Substitutions in a minibinder directed against a Pedobacter cryoconitis N-acetyltransferase

The target was a RimJ/RimL family protein N-acetyltransferase from Pedobacter cryoconitis.

Target sequence: MKIEFVPEINYPGIYFRQLEKEDLQSWYSYLSIKEVYQDTSWDLSSVKDLDVLYQEYISADKDSAVRLAVIDKAANKLIGTIGFHTISTLNKSAEIAYDLSPDYWGKGIAPAICKAITSWGFSRLGLVRIQATVLETNSRSEKVLVKCGYTYEGLLKSYRTVRGTPGNFKMYAKLVETSVKLMD

Starting binder sequence: MIDQLSPEDQRLFIRFIRRRAEANGTDSSELEAALMARLGIAPGDVEDVPFEDRAARAAFQRFRNLLGQ

Predicted structure:
């Protein structure tokens, strides 16, 4: 999903922009680090796999995934991505996904970007439900979701294949605080 | 990963990428060639699969589920 206006982040020196093709190599470089992917569902063979996903991110299709680049302004550097996939315009639901370079962990950035995209998903995309499926071992992402007011809904046993092996996933969700009146 | 898709789904997936790139106004020929080479698919074999939008979208979603988030 190509977007015109990105949300603001309440974190000094960090901002969103549209993900660009030139970002894919930098994105792949930290996603391919074992510490980054081992507790996620990522199964990347090359930067070409990200190029497949990028074709979705630049689509005018309102059901296509959106993925924003997270930029450190001072370094002029891609440090993470965040967005929605599995978007249902019928059900007004989406699944949040994000990643962050390990050099930027433990600084409160992940909660800040998660809060920003979540508010944007409710206000600008008209979502009523935002969910996250977190690999059972991914306590880092679980803590971020809890900080952002997501509620645990259950364990999904053998929910997805993760690098050739069935993985258990925790379902988290956040609902819009009130019924969203879809006007206009 | 993509090799875990059925042979038909692999071809439908490549056809879906081409269609998405055409709609985006981008050139996917290098990406398609790289994917076909990785899977051992001849270029003509991709064209022999009947393209149905729902089937191709389903193949892409299966790929996306294998790739991760």
């Amino acid at each position: 999903m190509k977007i015109e206006f990105v949300p603001e982040i309440n974190y000094p020196g960090i901002y969103f922009r549209q993900l660009e093709k030139e970002d894919l190599q930098s994105w792949y470089s930290y996603l391919s680090i074992k510490e980054v992917y081992q507790d996620t569902s990522w199964d990347l063979s090359s930067v070409k796999d990200l190029d497949v996903l990028y074709q979705e991110y630049i689509s005018a299709d309102k059901d296509s995934a959106v993925r924003l680049a997270v930029i450190d302004k001072a370094a002029n550097k891609l440090i993470g991505t965040i967005g929605f996939h599995t978007i249902s315009t019928l059900n007004k639901s989406a699944e949040i996904a994000y990643d962050l370079s390990p050099d930027y962990w433990g600084k409160g950035i992940a909660p800040a970007i998660c809060k920003a995209i979540t508010s944007w998903g409710f206000s600008r995309l008209g979502l009523v439900r935002i969910q996250a499926t977190v690999l059972e071992t991914n306590s880092r992402s679980e803590k971020v979701l809890v900080k952002c007011g997501y509620t645990y809904e259950g364990l999904l046993k053998s929910y997805r294949t993760v690098r050739g092996t069935p993985g258990n996933f925790k379902m988290y969700a956040k609902l819009v605080e009130t019924s969203v009146k879809l006007m206009d | 990963m993509i090799d875990q898709l059925s042979p038909e789904d692999q071809r439908l997936f490549i056809r879906f990428i081409r269609r998405r790139a055409e709609a985006n106004g981008t050139d996917s020929s290098e990406l398609e060639a790289a994917l076909m080479a990785r899977l051992g698919i001849a270029p003509g074999d991709v064209e022999d699969v009947p393209f149905e939008d729902r089937a191709a979208r389903a193949a892409f979603q299966r790929f996306r589920n294998l790739l991760g988030q």

All structures and changes in binding described here were predicted computationally, not observed in experiments.

Trial 1. R64M replaced the binder's Arg64, in helix 4, which formed a salt bridge with target Glu56 and rested against His85. In the prediction, the substitution appeared to have essentially no effect on binding, and the starting design remained the parent. Met64 lay against target Leu53 instead, suggesting that the salt bridge was dispensable or that nonpolar contact offset its loss.

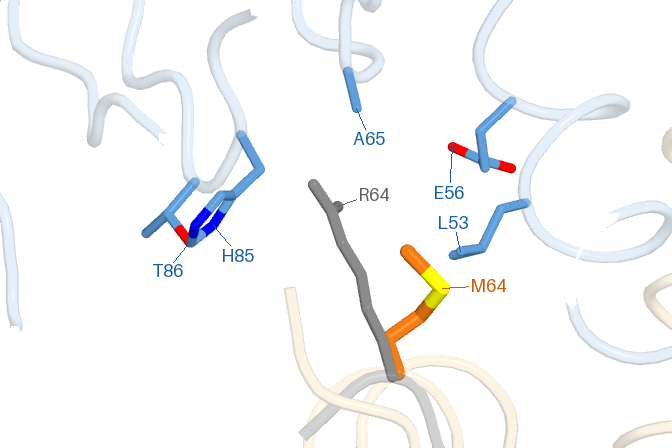
R64M near target Leu53, Glu56 and His85, with the old side chain gray, the new one orange and target residues blue. Each close-up shows one of several predicted models, with close polar atoms joined by dashes; the description keeps to bonds found in a majority of the models.

Trial 2. N24I altered Asn24 in helix 1, which hydrogen-bonded to the backbone and side chain of target Gln55 and contacted Ile58. The predicted outcome for target engagement was a large loss, and the parent was kept. The variant could not be placed reliably on the target, so its contacts were unknown, but an isoleucine side chain cannot form the amide's hydrogen bonds.

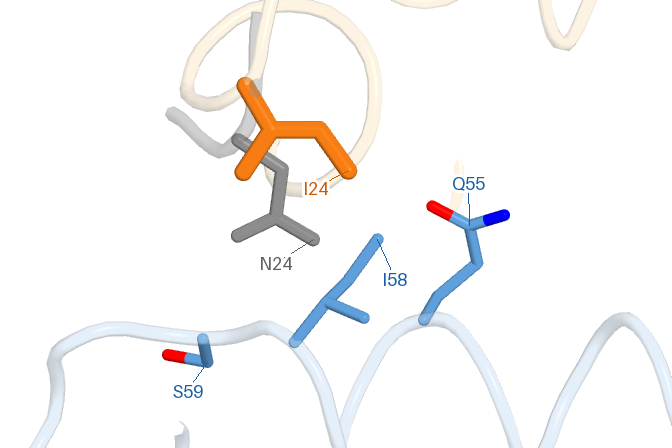
N24I with target Gln55, Ile58 and Ser59.

Trial 3. L35Y changed Leu35 in helix 2, which only grazed target Val52. The computed consequence was strengthened binding, and this variant became the parent. Tyr35 packed against Val52 and hydrogen-bonded to target Asp49, while binder Arg64 shifted from His85 to Leu53. Tyrosine probably suited the site by offering a ring to the nonpolar residue and a hydroxyl to its acidic neighbor.

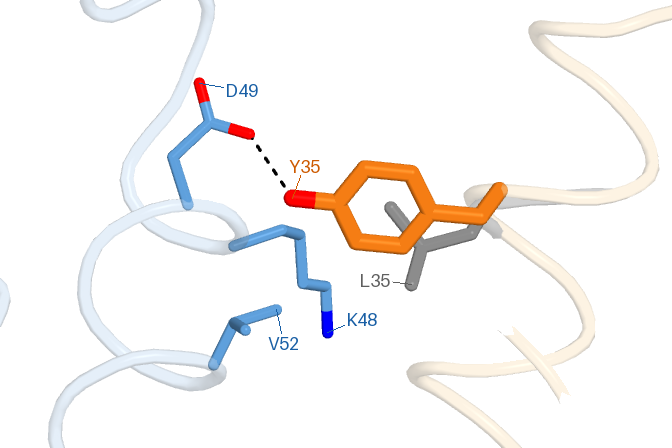
L35Y with target Lys48, Asp49 and Val52.

Trial 4. M1N and R64N were introduced together. The N-terminal Met1 had touched target Asp43, and Arg64 had contacted Leu53 and paired with Glu56. The combination appeared to leave modelled binding about the same and was not retained. Asn1 hydrogen-bonded to target Asp43, Ser45 and Asp49, whereas Asn64 scarcely reached Leu53. The substitutions may have offset each other, or both may have mattered little.

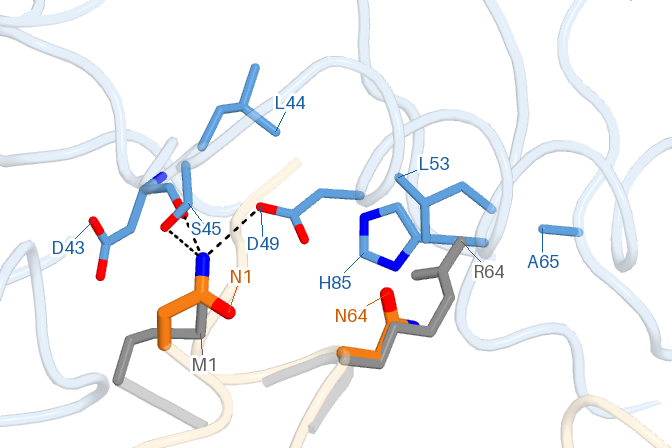
M1N and R64N with target Asp43, Ser45, Asp49 and Leu53.

Trial 5. F63H replaced Phe63 in helix 4, which packed against target Val52. The outcome for predicted engagement was a loss, so the parent stood. His63 merely brushed target Asp49, and contacts from binder Phe60 to Glu56 and from Leu67 to Leu44 disappeared. The smaller, more polar ring was presumably a poorer cover for Val52.

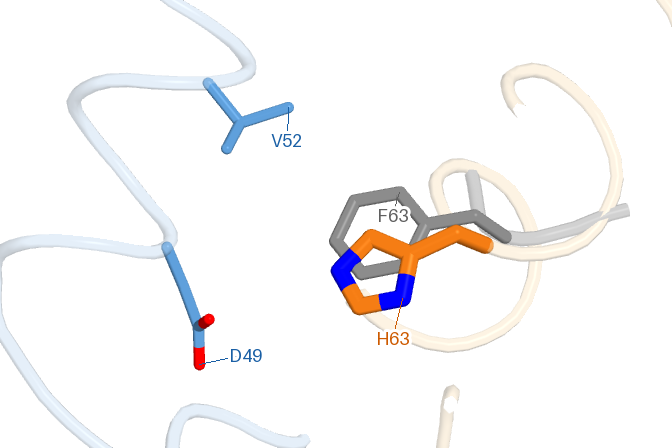
F63H with target Asp49 and Val52.

Trial 6. N24Q lengthened the amide side chain that bonded to target Gln55 and touched Ile58. The expected consequence was weakened binding, and the substitution was dropped. Gln24 kept the hydrogen bond to the Gln55 backbone but lost the side-chain bond and the Ile58 contact. Binder Thr26 also lost its bond to Gln55, suggesting that this polar network depended on asparagine's length as well as its chemistry.

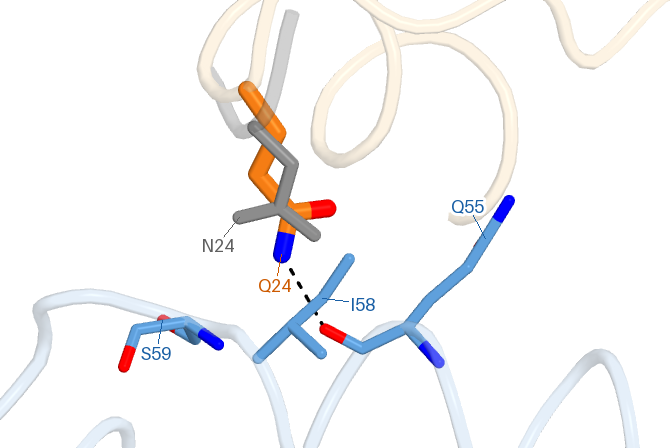
N24Q with target Gln55, Ile58 and Ser59.

Trial 7. N24E, at the binder's contact with target Gln55 and Ile58, was combined with L31T in helix 2, where Leu31 lay against target Lys48, Asp51 and Val52. The pair appeared to impair predicted binding severely and was discarded. Glu24 left Gln55 to hydrogen-bond with Ser59, and the shorter Thr31 made only marginal contact with the leucine's former partners. Both the polar network and nonpolar packing probably suffered, but their contributions could not be separated.

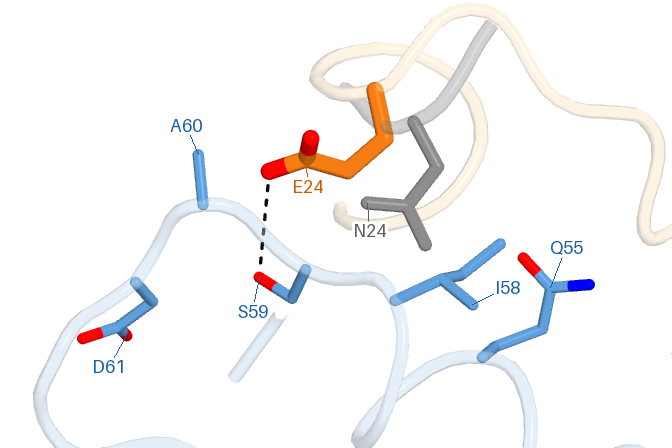
N24E with target Gln55, Ile58, Ser59 and Asp61.

Trial 8. R38M and L67V were made together. Arg38, in helix 2, had hydrogen-bonded to target Ser45 and formed a salt bridge with Asp49. Leu67, in helix 4, had bonded backbone to backbone with Asp43 and touched Leu44, Asp49 and Leu53. The outcome for modelled engagement was an improvement, and both substitutions entered the parent. Met38 had no persistent target contact, while Val67 kept the leucine's partners except Leu44. Binder Ala34 gained contact with Lys48, and Phe63 with Asp49. The helices may have settled more closely, although neither substitution could be credited alone.

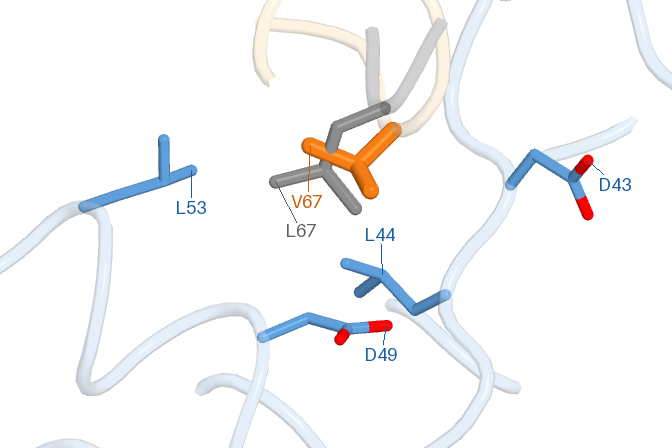
L67V with target Asp43, Leu44, Asp49 and Leu53.

Trial 9. F60K and R64W both altered helix 4, where Phe60 covered target Val52, Leu53 and Glu56, and Arg64 touched Leu53. The predicted consequence was greatly weakened binding, and neither was kept. Lys60 formed a salt bridge with Glu56 but abandoned the nonpolar residues, while Trp64 contacted Leu53, Glu56 and Ala65. Loss of the Phe60 ring was a plausible cause, though the bulk of tryptophan may also have contributed.

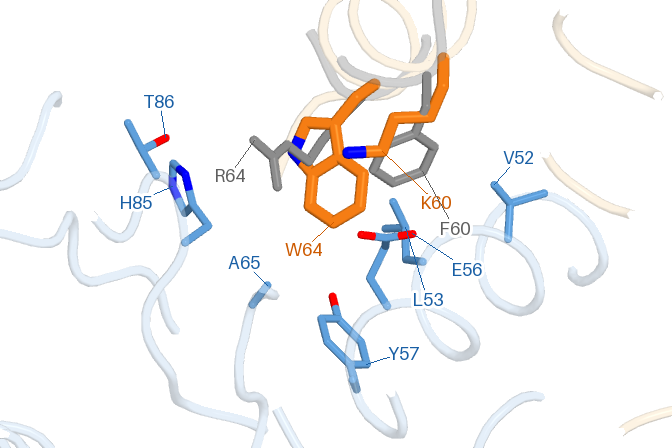
F60K and R64W with target Val52, Leu53, Glu56 and Ala65.

Trial 10. M1S shortened the binder's first residue, which rested on target Asp43 and Ser45. It appeared to make no appreciable difference to computed binding, and Met1 was retained. Ser1 hydrogen-bonded to Ser45, an exchange of packing for a polar contact that probably counted for little at a chain end.

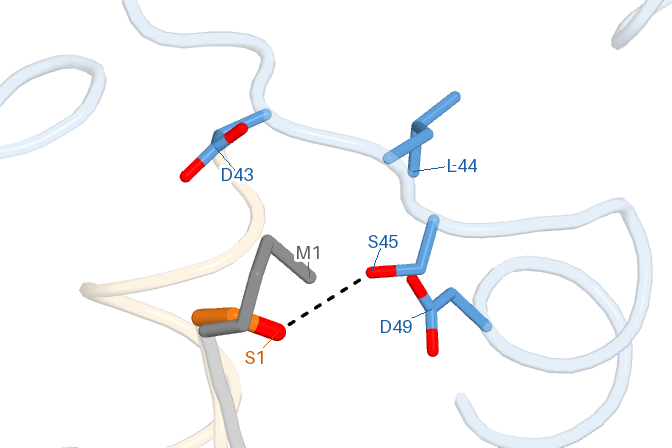
M1S with target Asp43, Ser45 and Asp49.

Trial 11. N24V placed a branched, nonpolar side chain where Asn24 bonded to target Gln55 and touched Ile58. The predicted outcome for engagement was a large loss, leaving the parent unchanged. Val24 preserved only the Ile58 contact. Together with the isoleucine and glutamine variants, this implied that the hydrogen bonds to Gln55 were the main contribution of this position.

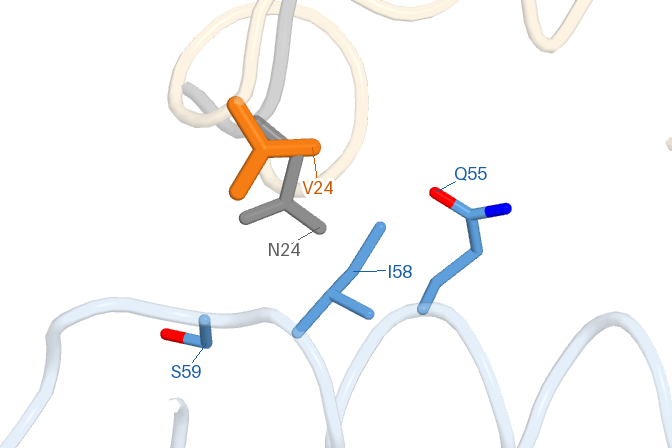
N24V with target Gln55, Ile58 and Ser59.

Trial 12. F60I replaced the ring lying across target Val52, Leu53 and Glu56 with an aliphatic side chain. The modelled consequence was weakened binding, and Phe60 was kept. Ile60 barely reached Val52. New contacts from binder Phe16 to Glu56, and from the backbones of Gly68 and Gln69 to Ser41 and Arg160, respectively, did not compensate. The site seemed to need the breadth of the ring as well as its hydrophobicity.

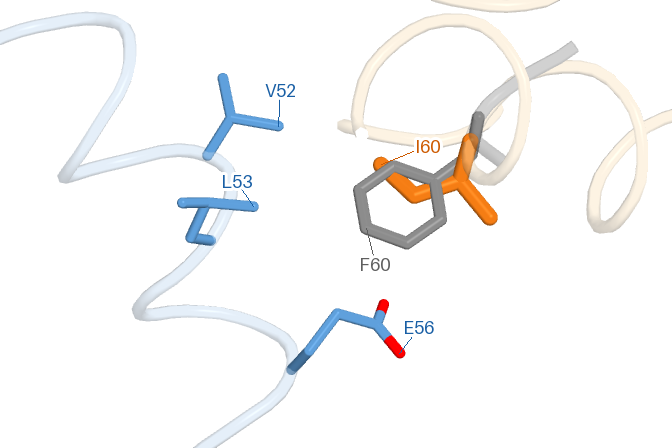
F60I with target Val52, Leu53 and Glu56.

Trial 13. F16W enlarged Phe16 in helix 1, which had no consistent contact with the target. The substitution appeared to improve predicted binding and was carried into the parent. Trp16 lightly touched target Val52, Gln55 and Glu56. The larger ring may have filled space beside the target helix, but such faint contacts did not fully explain the gain.

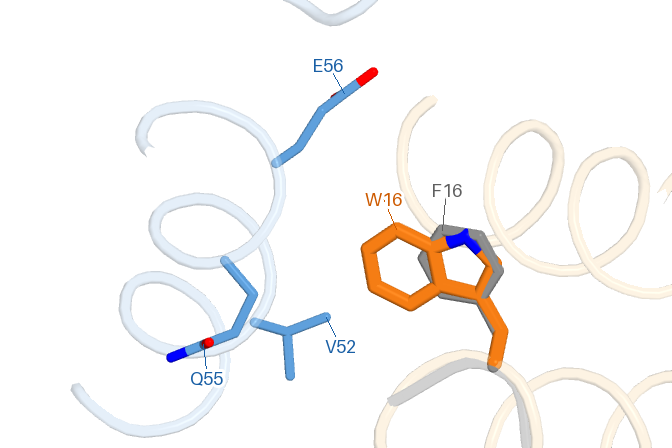
F16W with target Val52, Gln55 and Glu56.

Trial 14. M1S was tested in the parent carrying Trp16, where Met1 still touched target Asp43 and Ser45. The outcome for computed engagement was essentially no change, and the substitution was not adopted. This time the backbone of Ser1 hydrogen-bonded to Asp43, consistent with a mobile terminus that had no strongly preferred partner.

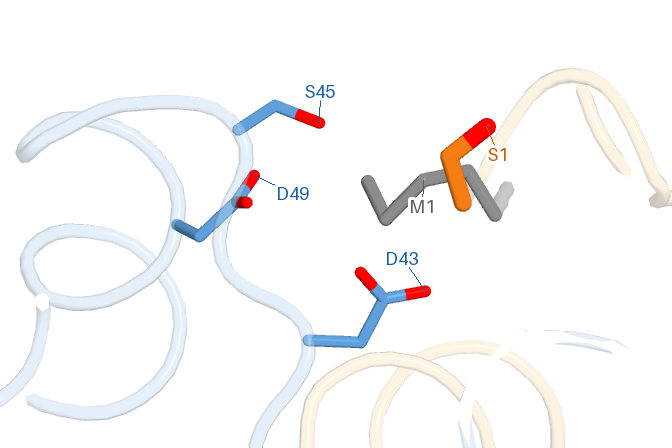
M1S with target Asp43, Ser45 and Asp49.

Trial 15. Q4W altered Gln4 in the N-terminal loop, which made only glancing contact with target Thr161. The predicted consequence was greatly weakened binding, and the parent was retained. Trp4 hydrogen-bonded to target Asp49, but the binder shifted position. Its Arg20 lost a salt bridge with Asp61, and both Asn24 and Thr26 lost hydrogen bonds to Gln55. Accommodating the bulky ring apparently disrupted more valuable contacts elsewhere.

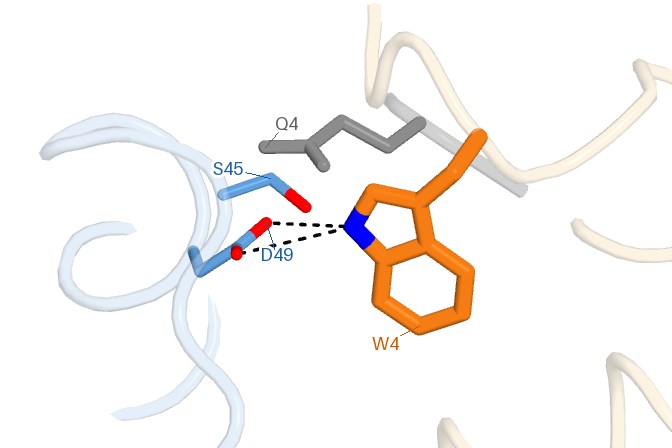
Q4W with target Ser45 and Asp49, the old binder superimposed on the new pose.

Trial 16. M38R reverted Met38, which had no stable target partner, and N65D changed Asn65 in helix 4, which skimmed target Arg160 and Thr161. Together they appeared to have little or no effect on predicted binding and were not kept. Arg38 regained its hydrogen bond to Ser45 and its salt bridge with Asp49, while Asp65 remained as marginal as asparagine. Unless the two effects cancelled, these arginine contacts added little.

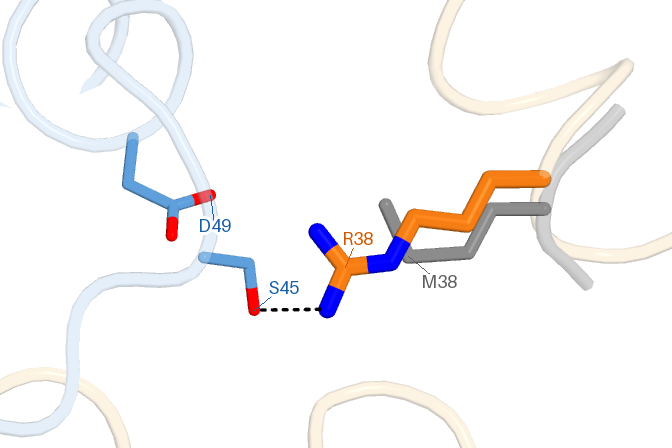
M38R with target Ser45 and Asp49.

The best design was that of trial 13, carrying F16W, L35Y, R38M and L67V. It was predicted to bind far better than the starting design, with a confidently modelled interface.

Final binder sequence: MIDQLSPEDQRLFIRWIRRRAEANGTDSSELEAAYMAMLGIAPGDVEDVPFEDRAARAAFQRFRNLVGQ

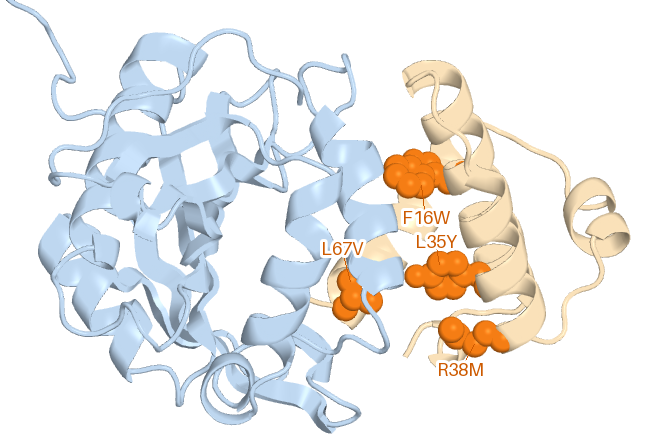
The final complex, with the target pale blue, the binder pale orange and side chains differing from the start as orange spheres.

Overall, the predictions favored nonpolar coverage of the target helix around Val52 and Leu53, flanked by well-placed hydrogen bonds. Binder Phe13, Ile17, Leu31, Tyr35, Phe60 and Phe63 surrounded Val52, with phenylalanine preferred at positions 60 and 63 and tryptophan at the adjacent position 16. On one flank, target Gln55 called for asparagine at position 24, supported by Thr26 and Arg20. On the other, Tyr35 supplied a hydrogen bond to Asp49, and Val67, favored together with Met38, kept a backbone bond to Asp43.

Positions 1, 38 and 64 tolerated some variation, and the salt bridges of the latter two seemed dispensable. The predictions argued against lengthening residue 24 or making it nonpolar, against smaller or more polar replacements for the central phenylalanines, and against tryptophan at position 4, which displaced the binder.